Residue replacements in a nanobody against phospholipase A2 HDP-1P

The target was the basic phospholipase A2 chain HDP-1P of Vipera nikolskii.

Target sequence: NLFQFAKMINGKLGAFSVWNYISYGCYCGWGGQGTPKDATDRCCFVHDCCYGRVRGCNPKLAIYAYSFKKGNIVCGKNNGCLRDICECDRVAANCFHQNQNTYNKNYKFLSSSRCRQTSEQC

Starting nanobody (VHH), numbered sequentially along the chain: EVQLVESGGGLVQPGRSLTLSCAASGFVRGILSRGWYRQAPGKQRELVAAIDDEDTKYADSVKGRFTISRDNAKNSIYLQMNSLRPEDTALYYCAAIVLSGLNLRIYWGQGTQVTVSS

All structures and binding effects described here were predicted by computation, and none was measured experimentally.

1. With the starting nanobody as the template, N103D+R105Q in CDR3 left predicted affinity essentially unchanged. D103 turned a hydrogen bond with target K60 into a salt bridge and added a hydrogen bond to target W30, while Q105 lay against W30 as the arginine had. The new polar contacts brought no evident net benefit.

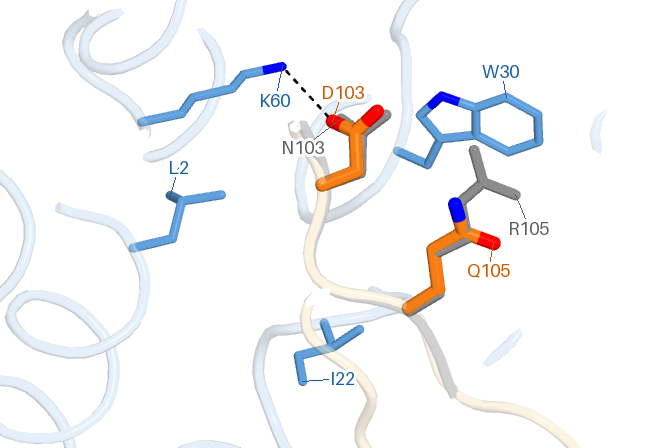
N103D+R105Q near target W30 and K60, with old side chains in gray, new ones in orange and target residues in blue. Each close-up shows one of several predicted models, with close polar atoms joined by dashes; a bond that most other predictions lack is treated as absent in the text.

2. The CDR1 replacement L32F increased predicted affinity. Leucine had contacted only target F3, whereas phenylalanine also reached A6, K7 and V18, and binder L99 and L104 gained contact with F3. The larger ring probably covered this mostly nonpolar helical surface more completely. This variant became the template.

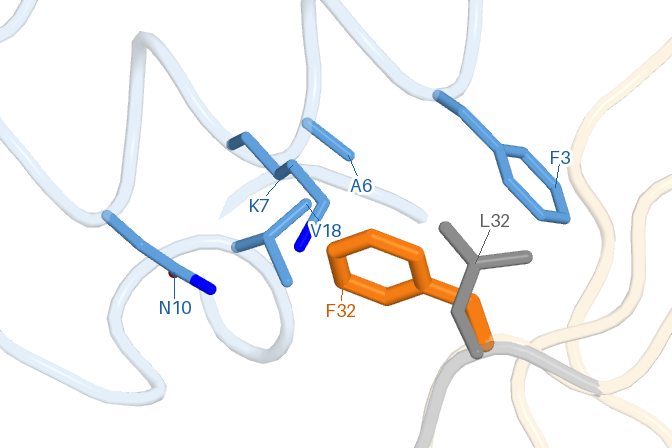
L32F among target F3, A6, K7, N10 and V18.

3. D55G, in CDR2, was expected neither to help nor to hurt. Aspartate had rested against target F16, which glycine only grazed, and contact with target F109 passed from binder Y37 to I106. The acidic side chain apparently contributed little beside the aromatic ring.

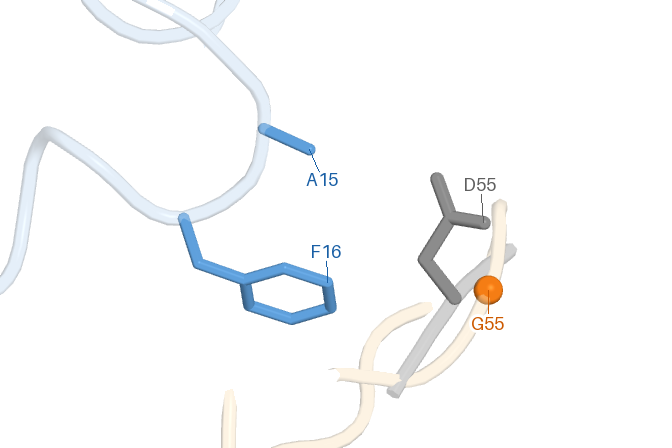
D55G beside target A15 and F16.

4. The CDR3 variant S100G+N103E was predicted to bind about as well as the template. Position 100 had no stable target contact in either form. E103 stayed against target W30 but lacked asparagine's hydrogen bond to K60. The backbone bond from binder L102 to K60 was also lost, suggesting that these bonds mattered little.

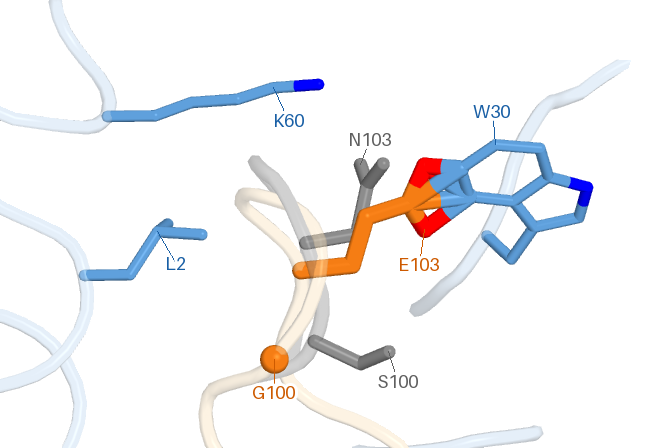
S100G+N103E with target L2, W30 and K60.

5. A96F, at the base of CDR3, made no appreciable difference to predicted affinity. Like alanine, phenylalanine only brushed target W19, so its bulk added little interface. Among the shifts elsewhere, binder A50 gained contact with W19 and binder I97 lost contact with target V18.

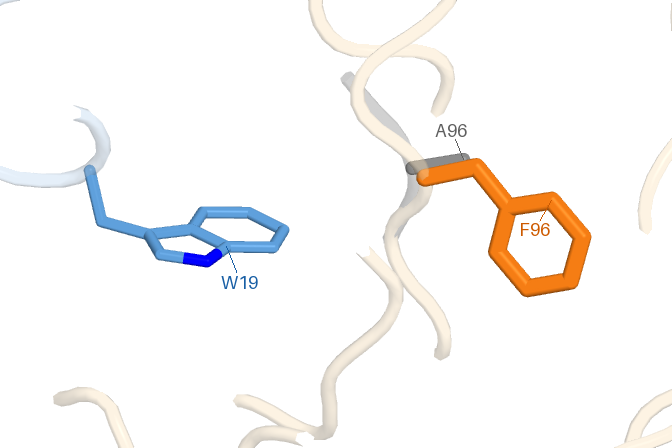
A96F near target W19.

6. R29P+G30N+D55G+L102G, spanning all three CDRs, was predicted to bind slightly better and became the template. Position 29 still had no stable contact, and position 30 remained at the margin of target F3. G55 largely withdrew from target F16, while G102 gave up a backbone hydrogen bond to target K60 and most contact with K60 and L61. Although binder A50 gained contact with target W19, the contacts did not explain the improvement, and no single replacement could be credited.

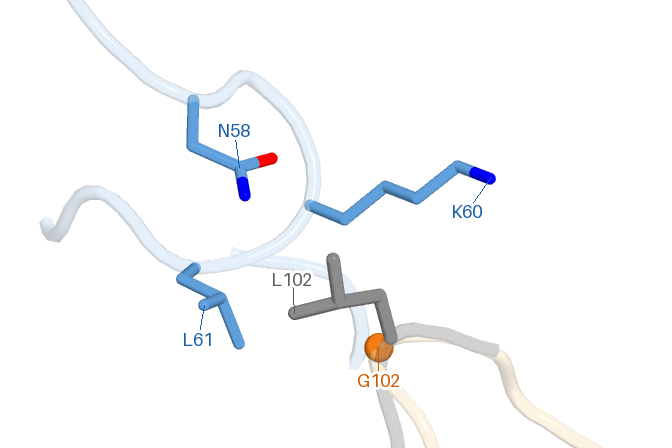
L102G beside target N58, K60 and L61.

7. Predicted affinity held steady with L99I in CDR3. Both isomers contacted target L2 and F3, suggesting that this nonpolar patch tolerated either branching pattern. Changes elsewhere, including a salt bridge between binder E54 and target K7, gave no net advantage.

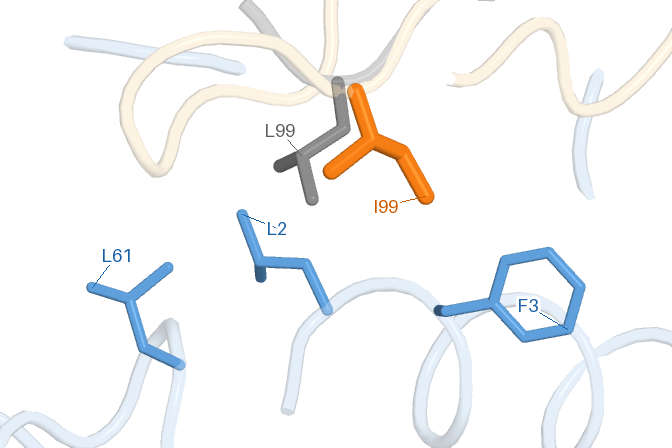
L99I with target L2, F3 and L61.

8. I106Y, also in CDR3, decreased predicted affinity. Isoleucine had lain against target W19 and I22. Tyrosine kept both, reached target S23 and F109, and hydrogen-bonded to the W19 backbone, while binder Y37 and Q44 also gained hydrogen bonds. These additions did not account for the decline, though a large polar ring may have been costly to accommodate at this hydrophobic site.

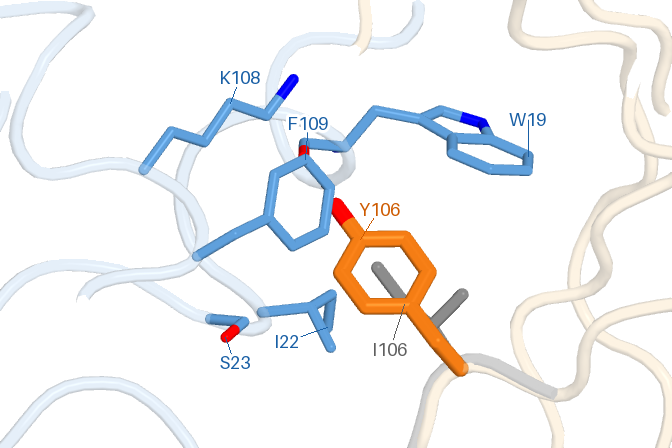
I106Y among target W19, I22, S23 and F109.

9. The CDR3 pair V98A+N103E was expected to help slightly. Neither residue at position 98 engaged the target consistently. E103 stayed against target W30 and K60, exchanging the hydrogen bond to K60 for a salt bridge, and binder I106 gained contact with target F109. Because acidic residues at 103 had brought no gain in variants 1 and 4, the salt bridge was a doubtful explanation. Both replacements entered the template.

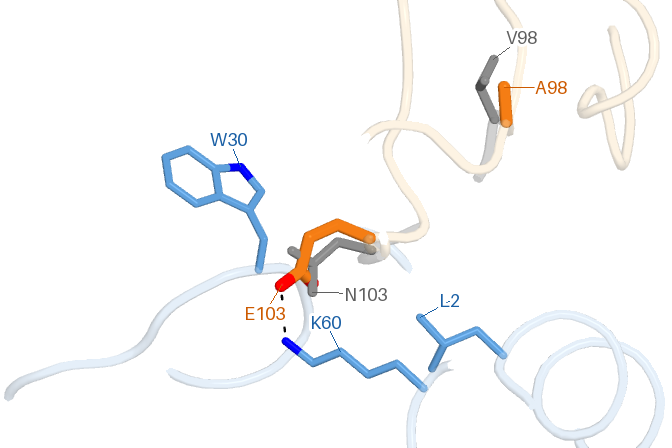
V98A+N103E with target L2, W30 and K60.

10. G102L, which restored the original CDR3 leucine, had little effect on predicted affinity. Where glycine had made only glancing contacts, leucine met target L61 and recovered the backbone hydrogen bond to K60. Binder E103, however, lost its salt bridge and binder L99 left target F3, so gains and losses may have cancelled.

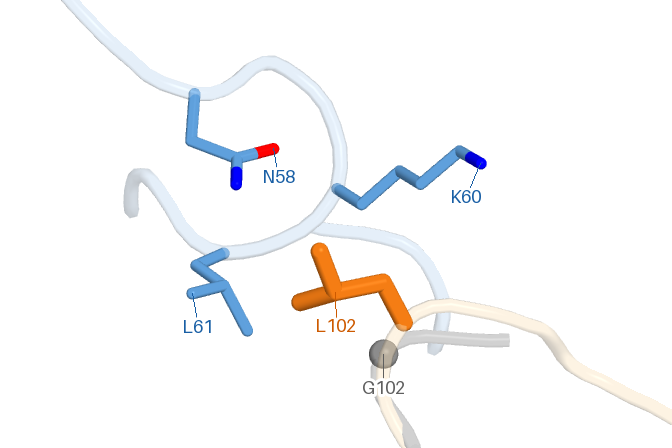
G102L beside target N58, K60 and L61.

11. With E103Q in CDR3, the nanobody was predicted to bind much as before. Glutamine lost the salt bridge to target K60, remained against W30 and hydrogen-bonded to the backbone of target G29. A negative charge at this position therefore appeared dispensable.

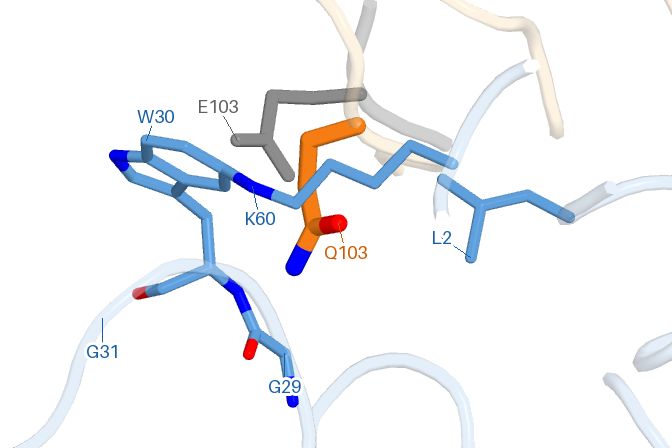
E103Q near target G29, W30 and K60.

12. The CDR2 replacement D52S was predicted to be neutral. Serine maintained the contact that aspartate had made with target F16, which implied that a small uncharged side chain served equally well there.

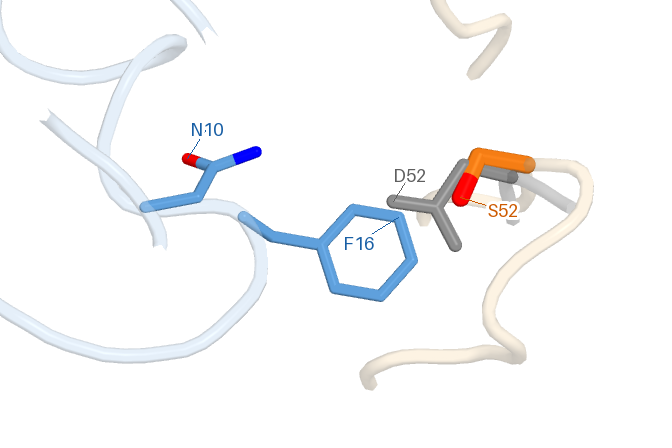
D52S with target N10 and F16.

13. The variant carrying L104W in CDR3 was predicted to bind worse. Leucine had contacted target L2 and F3. Tryptophan left F3, hydrogen-bonded to the L2 backbone and extended to target F5, A6, I9, V18 and I22. Meanwhile, binder E103 parted from target K60 and binder I106 from target F109. Fitting the indole may have displaced the loop at a cost that outweighed its broader contact.

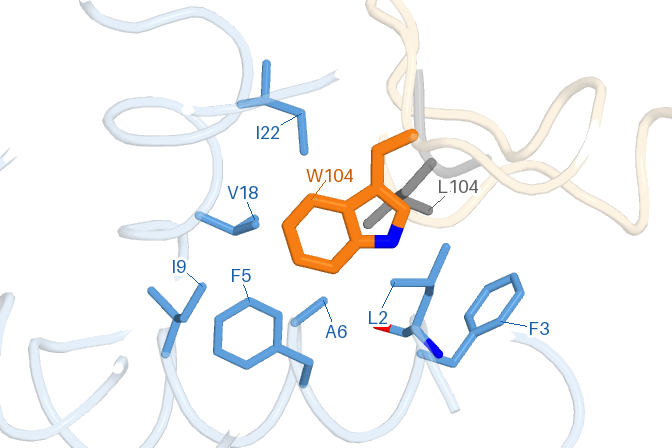
L104W among target L2, F3, F5, A6, I9, V18 and I22.

14. S33F+R34I+D52L+G102K, distributed over the three CDRs, caused a large decrease in predicted affinity. In the template, S33 had lain against target W19 and hydrogen-bonded to it, D52 had contacted target F16, and R34 and G102 had been peripheral. The variant could not be placed reliably on the target, so its contacts were unknown. Phenylalanine lacks serine's hydroxyl and might have crowded W19, but any of the replacements could have contributed.

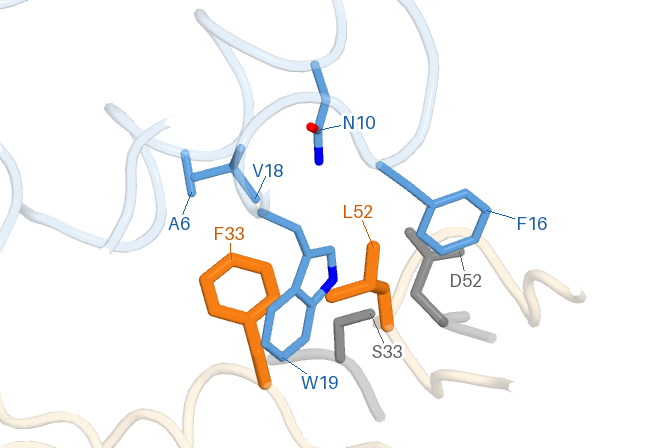
S33F+D52L with target F16, V18 and W19.

15. K57Y in CDR2 left predicted affinity where it was. Tyrosine took over lysine's contact with target F16, and its ring seemingly offered nothing beyond what the aliphatic portion of lysine had provided.

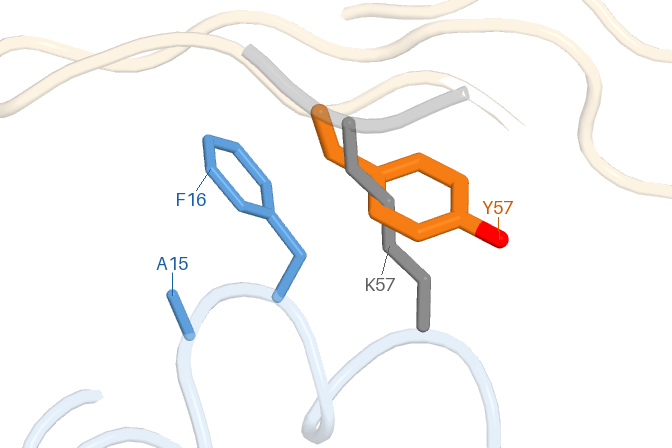
K57Y beside target A15 and F16.

16. F32Y+S100R+G101E+G102L, in CDR1 and CDR3, was expected to hurt binding. Y32 kept phenylalanine's contacts and added a hydrogen bond to target N10. Positions 100 and 101 still lacked stable contacts, L102 settled against target K60 and L61, and binder A50 and E103 lost close contact with target W19 and K60, respectively. G102L alone had been neutral, so burial of the hydroxyl or an altered CDR3 conformation seemed likelier causes, though neither was isolated.

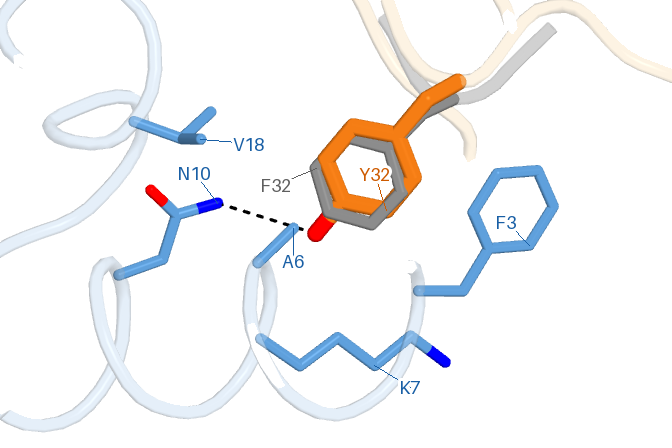
F32Y among target F3, A6, K7, N10 and V18.

17. No clear change in predicted affinity followed R34V+L99M, in CDR1 and CDR3. Valine, like arginine, only skimmed target W19. Methionine preserved leucine's contact with target F3 and also reached L2, consistent with position 99 accepting several nonpolar side chains of similar size.

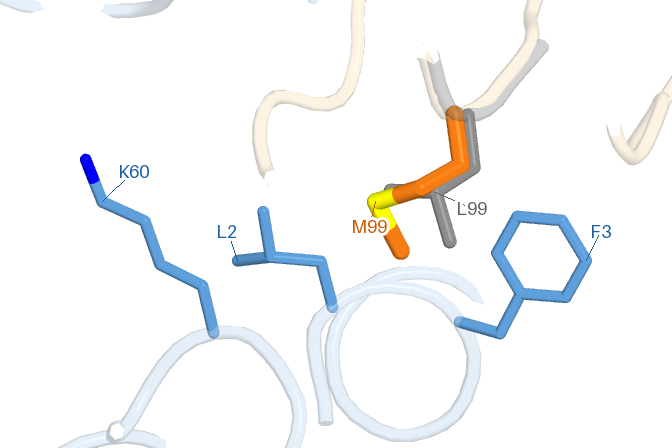
L99M with target L2, F3 and K60.

18. The CDR2 pair A50Y+T56V lowered predicted affinity. Tyrosine met the same target residues as alanine, F16 and W19, and position 56 remained marginal to F16. New salt bridges from binder D53 and E54 to target K7 did not compensate. Tyrosine may have been too large for the space beside the two aromatic rings, but its effect was not separated from that of T56V.

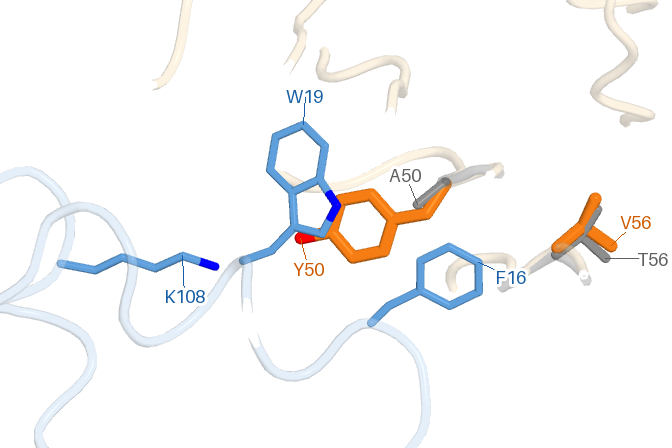
A50Y+T56V near target F16, W19 and K108.

The best design overall was variant 9, which carried R29P+G30N+L32F+D55G+V98A+L102G+N103E and was predicted to bind far better than the starting nanobody, with a confidently modelled interface.

Final sequence: EVQLVESGGGLVQPGRSLTLSCAASGFVPNIFSRGWYRQAPGKQRELVAAIDDEGTKYADSVKGRFTISRDNAKNSIYLQMNSLRPEDTALYYCAAIALSGGELRIYWGQGTQVTVSS

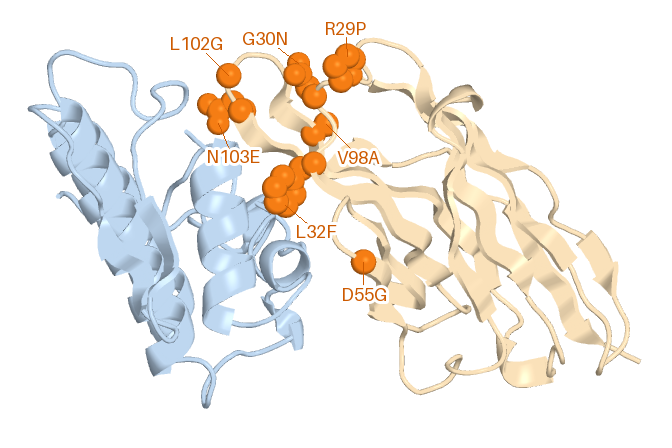
The final complex, with the target in pale blue, the binder in pale orange and side chains that differ from the start as orange spheres.

Taken together, the predictions favored a largely hydrophobic interface with closely matched side-chain sizes. The clearest gain came from phenylalanine at binder position 32, against target F3, A6, K7 and V18. Target W19 was surrounded by the binder's small S33, A50 and A95, aliphatic I97 and I106, and framework Y37, which joined W108 against target F109. Of these, positions 37, 95, 97 and 108 were never varied. Near target L2 and F3, leucine was preferred to tryptophan at binder position 104, whereas 99 accepted leucine, isoleucine or methionine. Binder positions 52, 55 and 57 beside target F16 were tolerant, and 103 took neutral or acidic polar residues beside target W30 and K60.

The predictions disfavored large aromatic residues at binder positions 104 and 106, despite their extra contacts. Phenylalanine at 33 and tyrosine at 32 or 50 were also suspect, although they appeared only alongside other replacements. Added hydrogen bonds and salt bridges were an unreliable guide to higher predicted affinity.